# Refining a nanobody against an Orientia divalent cation tolerance protein

The target is the periplasmic divalent cation tolerance protein from Orientia.

Target sequence: MIDYENNSSNTEDYIIILTTIASNHKTEQIASKLVKLNLAACIQIDKVRSIYFWKNDICKSSEYRLMIKTISTNYQDIENVIRQLSDYDNPQIIQLKLSAGSNEYLNWISKSCKKQSQ

Starting nanobody: QVQLQESGGGLVQAGGSLRLSCAASGSDNGDELLTWYRQAPGKQREWVATMIDDDSASYASSVEGRFTLSRDNAKNTVYLQMNSLKPEDTAVYYCNLLYEGVTYWGQGTQVTVSS

A model of the two together, with the target as the first chain:
Amino acid sequence: MIDYENNSSNTEDYIIILTTIASNHKTEQIASKLVKLNLAACIQIDKVRSIYFWKNDICKSSEYRLMIKTISTNYQDIENVIRQLSDYDNPQIIQLKLSAGSNEYLNWISKSCKKQSQ
Amino acid sequence: QVQLQESGGGLVQAGGSLRLSCAASGSDNGDELLTWYRQAPGKQREWVATMIDDDSASYASSVEGRFTLSRDNAKNTVYLQMNSLKPEDTAVYYCNLLYEGVTYWGQGTQVTVSS
């Protein structure tokens, strides 16, 4: 049994949160707010096409996907912000844990997301 | 440090109005998100409304059109104007501030709407 703690000590604290938003305006508003609140270091935005089953039909829509680079302790606050600001009733909100990353980039994420102290 | 002081709760008849206030101190004009939640007896706490920017707010569907957020930057206070109140609006209302990555909670203010 191999212990991976040394190999992943800082990366266990780093995540990407994925969510999708319908309008460009709401996407920009949510992304900008999360960064300004020190909840996220960086948010990459893609326009995506989604295909899914809803109310007995195959639905197809264009929407915006946010890839939110952050730390794991911010997940719940980010979920709350997304739910409050999203134009969807039940937005997709999931996290992906980073297994590794370059040290300088991971440090930058931590510094950008560090909670202020007095 | 950051502290929140809620006020404006009380007893009101159905159809009436109340204005809740959440005054923040110690939040040095940085970006923030102020949110109202409410909790009725025996129920889960529920989101009511969020003041996004000075002129932008988001509302739960159950209160949209009846509740309005506004902000007085000089007093660092957010107001929740609650009109056309219904008995189901009866709850303890809490303000929540997200500021510089940290969340803060007020103590809550009781709103009771009687028929």

The site spans two helical stretches of the target, one including K26, Q29, K33, K36 and L37, the other D77, V81, Q84 and L85. Loop residues N38 and L39 and the tail, K114 to Q118, complete it. All structures and effects described here are predicted by a model and have had no experimental test.

Mutations are always in the nanobody, which is numbered sequentially along its chain. Each variant is built on and compared with the parent, the best design up to that point.

## CDR2 and CDR3 around the target helices

I52L/S56P/E100Q is predicted to bind far worse. In the parent, I52 in CDR2 rests against target Q29 and L85, S56 hydrogen-bonds to Q29, and E100 in CDR3 pairs its backbone with target Q116. The variant has no reliable pose, so blame cannot be assigned, although proline both removes a hydroxyl and constrains the loop.

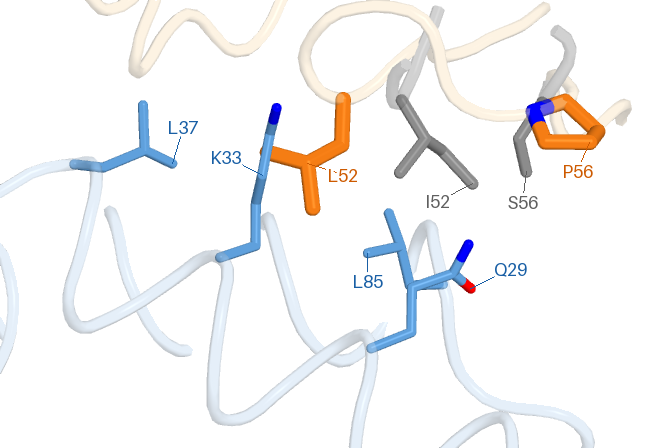
I52L and S56P near target Q29, K33, L37 and L85, with old side chains gray, new ones orange and target residues blue. Here and below, any dashes link polar atoms that lie close in one sampled model; the text follows the consensus of the predictions, so the two can differ.

With S56E/Y99T, predicted affinity rises. E56 keeps the hydrogen bond to target Q29 and adds a salt bridge to K26, which serine cannot form. T99 only grazes target L37, where tyrosine had no steady contact, and E100 loses its backbone bond to Q116. The new charge pair is the likeliest benefit, and this variant becomes the parent.

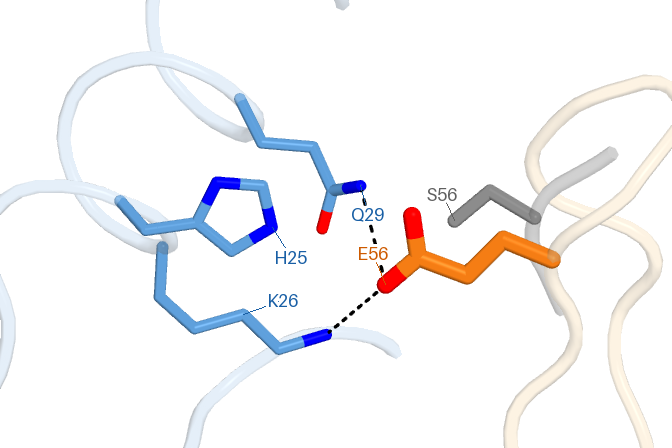
S56E beside target H25, K26 and Q29.

E56H/G101S has a strongly negative predicted effect. Histidine holds neither target K26 nor Q29. In CDR3, S101 loses glycine's backbone bond to target L37 and merely brushes K114 and K115, while the pose shifts.

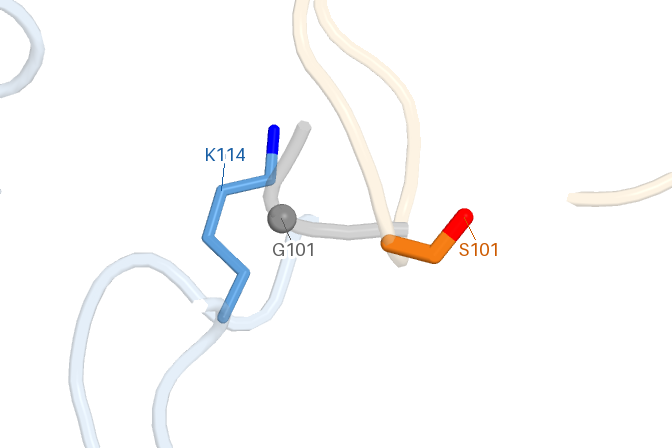
G101S with target K114.

S58K/L98T is predicted to diminish binding sharply. K58 keeps serine's bond to the target Q84 backbone and adds one to S86, but brings positive charge near K26. The smaller T98 touches target L39 and no longer L37, and binder D31 loses its salt bridge to K33. Repulsion and poorer packing may outweigh the added bonds.

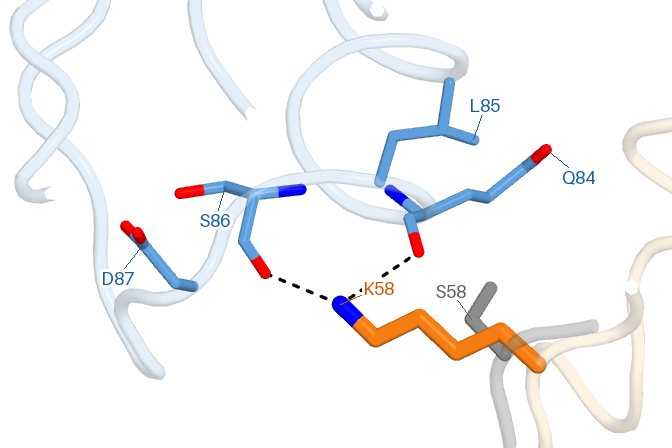
S58K near target Q84, L85, S86 and D87.

## CDR1 and its neighboring loops

For L33T/G101S, predicted affinity falls steeply, and the model finds no dependable pose. Binder L33 in CDR1 normally nestles against target K33, L37 and V81, a largely hydrophobic surface that a short, polar threonine would cover poorly. G101S may also contribute.

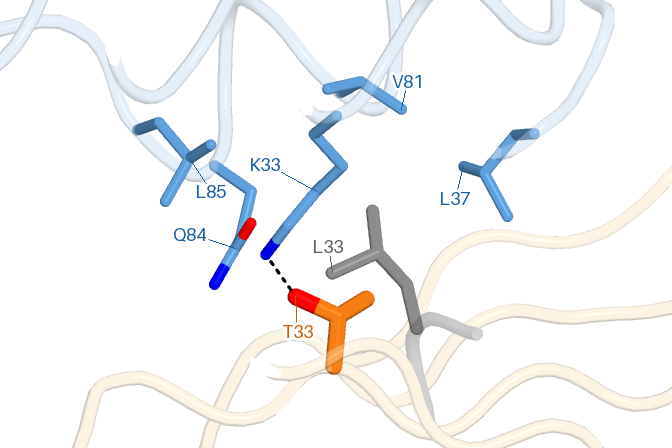
L33T among target K33, L37, V81, Q84 and L85.

I52W/E56N/G101Q is predicted to be highly deleterious. With no trustworthy pose, the reasons are conjecture: tryptophan may crowd isoleucine's place by target L85, asparagine cannot form a salt bridge with K26, and glutamine may strain the backbone that meets L37.

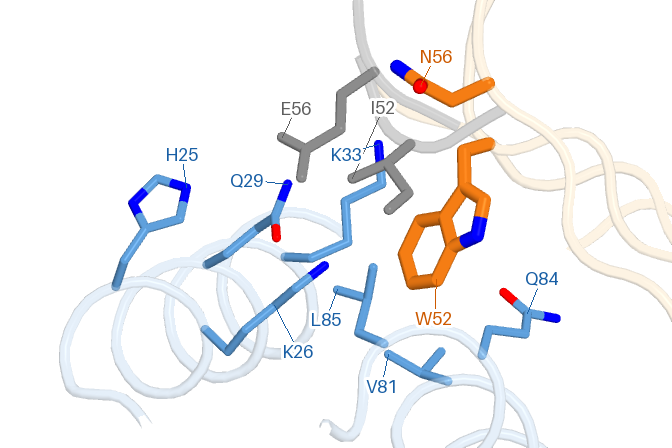
I52W and E56N near target K26, Q29, K33 and L85.

The predicted effect of D31S/G101F is strongly negative. S31 still touches target K36 but gives up aspartate's salt bridge to K33. F101 loses the backbone bond to target L37 and only skims K114, so its ring finds little to pack against.

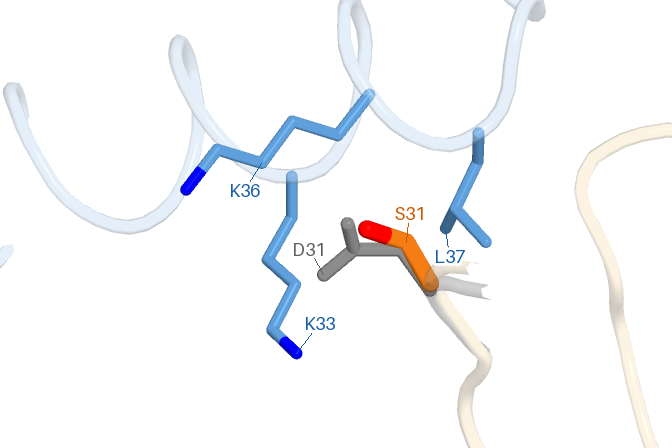
D31S beside target K33, K36 and L37.

E32Q/S58N is predicted to be neutral. Q32 makes a backbone-mediated hydrogen bond to target K33, which E32 hardly touched, and N58 bonds to the backbone of L85 as well as Q84. Extra hydrogen bonds need not help, perhaps because they replace bonds to water. The parent stays.

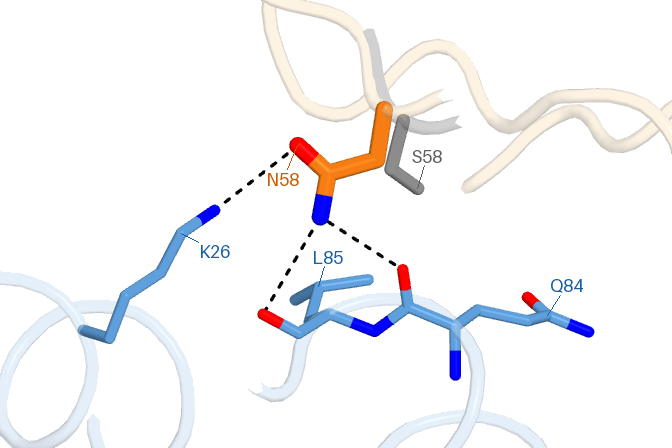
S58N near target K26, Q84 and L85.

## CDR3, CDR1 and the target's tail

E100Q/T103H is predicted to boost binding. E100 had only fleeting contacts, whereas Q100 packs against target Q116 and restores the backbone pairing with it. H103 hydrogen-bonds to and rests on target D77, which the shorter threonine scarcely reached. Either gain could offset the loss of binder L98's contact with L39, and both mutations carry forward. E100Q also appeared in the first variant, a reminder that a mutation cannot be judged by a combination alone.

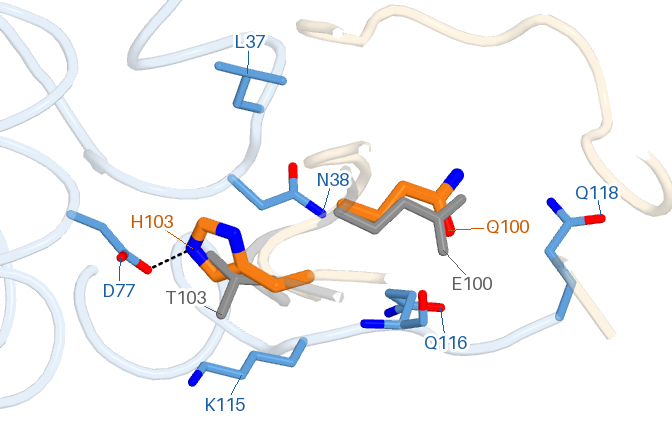
E100Q and T103H with target D77, K115, Q116 and Q118.

D28H/L98Y is predicted to bind much worse. H28 loses aspartate's faint contact with target Q118. Y98 reaches both L37 and L39, but other links disappear: binder L33 to V81, E56 to K26, and the Q100 backbone bond to Q116. The bulky ring may unsettle the surrounding fit.

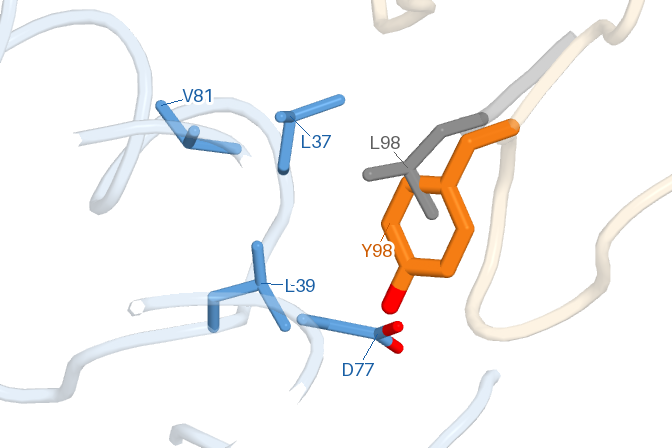
L98Y among target L37, L39, D77 and V81.

Predicted affinity drops sharply with G26E/L33D, which yields no convincing pose. Binder G26 had no steady contact to lose. Aspartate at 33, however, would put a charge against target L37 and V81, a plausibly costly replacement for leucine.

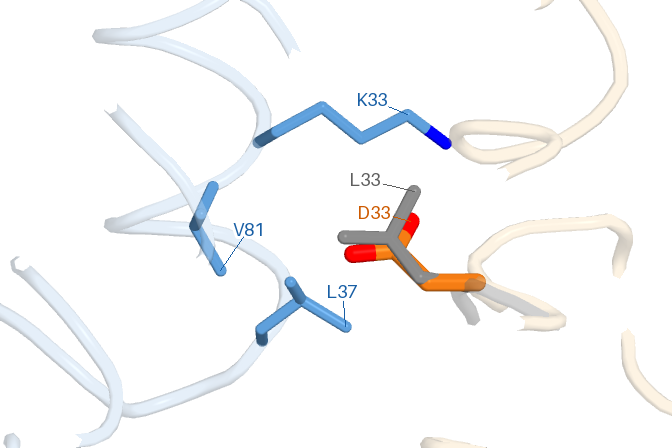
L33D near target K33, L37 and V81.

D28V/D31E/E32Q is predicted to be beneficial. In the current parent, D31 only leans on target K36; the longer E31 lies along K33, K36 and L37 and regains the salt bridge to K33. V28 remains marginal at Q118, and Q32 loses its backbone-mediated bond to K33. Glutamate's reach seems the best explanation, though it is not isolated. All three mutations join the parent.

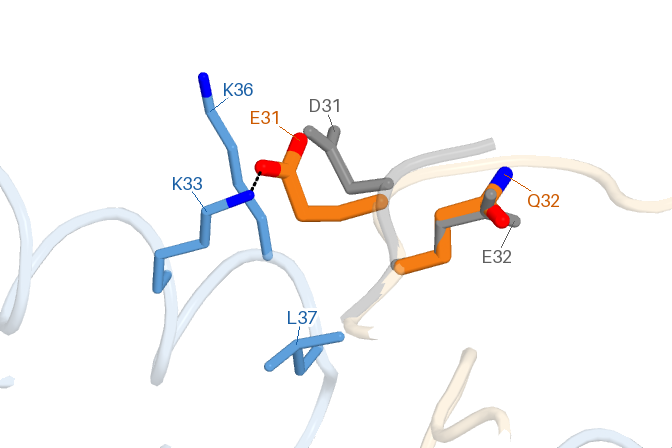
D31E and E32Q beside target K33, K36 and L37.

## The lysine-rich helix and the CDR3 contacts

E56R/H103N is predicted to be severely deleterious. Arginine replaces the salt bridge to target K26 with a like-charge encounter and contacts Q84 instead of Q29. N103 leaves target D77 for backbone bonds with Q116 and Q118. The pose shifts, taking binder L33 off target K33 and L37.

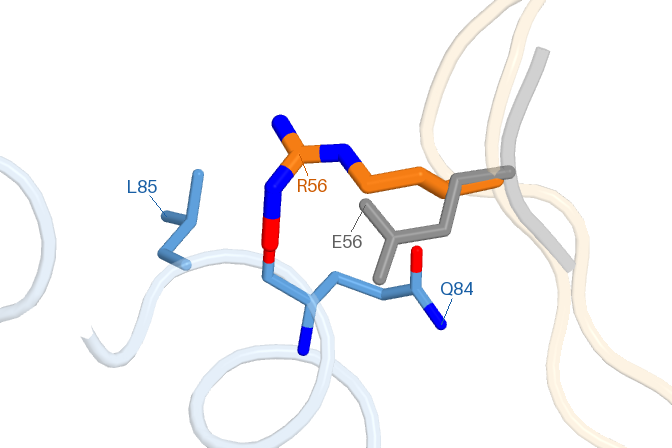
E56R near target Q84 and L85.

The predicted effect of I52V/Y104R is large and negative. Valine, one carbon shorter, touches target K33 and Q84 but loses isoleucine's packing on Q29 and L85. In CDR3, Y104 had packed against target Q118 and bonded to its backbone; arginine finds no steady partner. Either loss could matter.

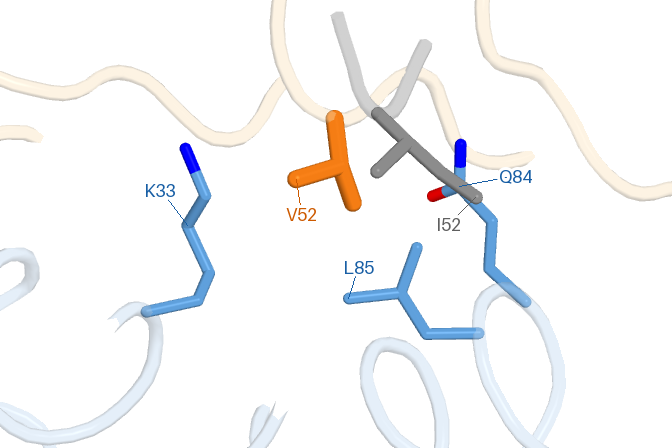
I52V with target K33, Q84 and L85.

D53R/L98M is predicted to bind far worse. Reversing the charge at 53 in CDR2 removes a salt bridge to target K33, leaving only a glancing contact with Q29. M98 adds target L39 to its L37 contact, but as with tyrosine, the L33 contact with V81 and the Q100 backbone bond to Q116 vanish.

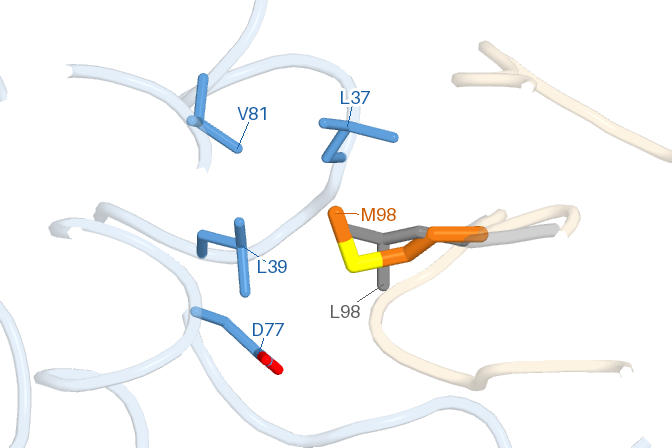
L98M among target L37, L39, D77 and V81.

With E31R/D53P, predicted affinity falls heavily and no pose is well supported. Both acidic partners of target K33 are gone. Arginine would probably be repelled by K33 and K36, while proline may distort CDR2.

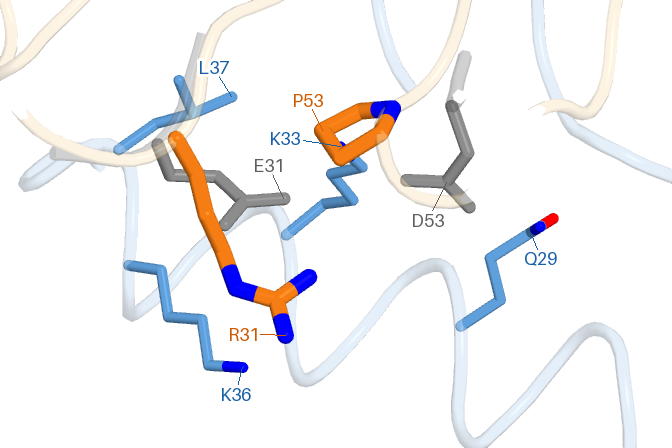
E31R and D53P near target Q29, K33, K36 and L37.

## The loops flanking L37 and Q118

S27D/N29D/E31L is predicted to diminish binding greatly. None of the new CDR1 residues makes a steady contact. Binder S27's light touch on target Q118 and N29's backbone-mediated bond to it disappear, along with E31's packing and salt bridge. Added acids apparently cannot stand in for one placed beside K33.

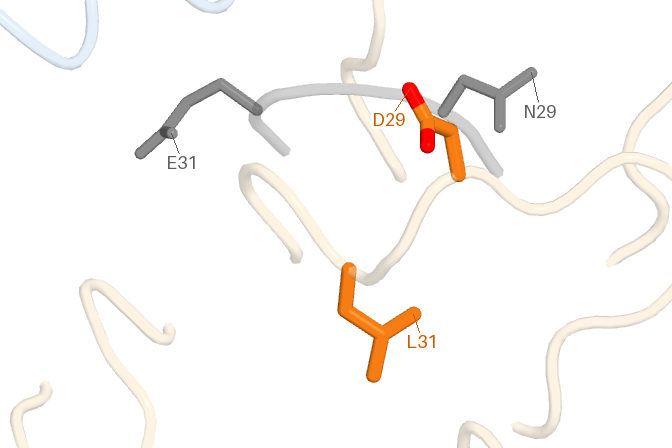
E31L and N29D, with no target residue close enough to be drawn.

T99Y/G101D has a strongly negative predicted effect, with no credible pose. In this parent, T99 packs against target Q118, and G101 makes backbone bonds with L37 and K115. Glycine may permit a loop shape that other residues resist, although restoring tyrosine at 99 could also contribute.

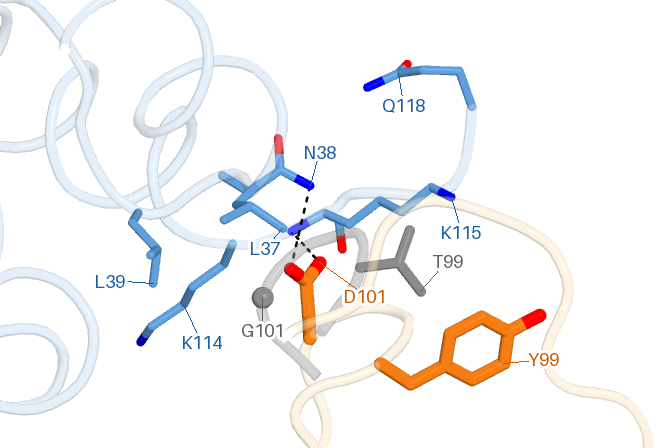
G101D and T99Y near target L37, N38, K115 and Q118.

N29D/L98I is predicted to bind worse. D29 again loses the bond to target Q118. I98 still packs against L37, yet binder Q100 releases Q116 and G101 loses its bond to K115. Isoleucine's branching may nudge CDR3, or the change at 29 may loosen the target's tail.

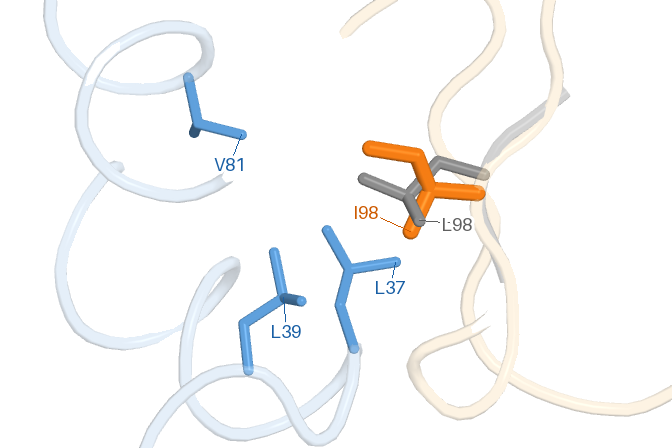
L98I beside target L37, L39 and V81.

## The interface as a whole

The best design combines D28V/D31E/E32Q/S56E/Y99T/E100Q/T103H. It is predicted to bind far better than the starting nanobody, with a confidently modelled interface.

Final nanobody: QVQLQESGGGLVQAGGSLRLSCAASGSVNGEQLLTWYRQAPGKQREWVATMIDDDEASYASSVEGRFTLSRDNAKNTVYLQMNSLKPEDTAVYYCNLLTQGVHYWGQGTQVTVSS

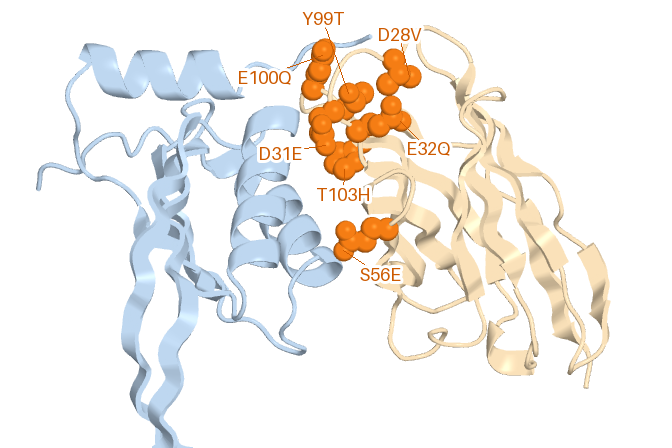
The final complex, with the target pale blue, the nanobody pale orange and side chains that differ from the start as orange spheres.

Every variant carries several mutations, so preferences at single positions are inferences. The predictions favor acidic side chains facing the target's lysines: binder E31 and D53 at K33, and E56 at K26. They also favor closely fitting aliphatic residues, with binder L33 and L98 against target L37, and I52 against L85. Binder Y37, T50 and S58 supply hydrogen bonds to target Q84, with W47 packed against it.

In CDR3, the predictions favor glycine at 101 for backbone bonding to target L37 and K115, a neutral glutamine at 100 along Q116, and histidine at 103 to hydrogen-bond with D77. Binder N29, T99 and Y104 hold target Q118.

The changes to avoid, by these predictions, are positive charge near the target's K26 and K33, polar replacements for binder L33, any side chain at 101, and reshaping of 52 or 98, where even the conservative substitutions appear only in variants predicted to bind worse.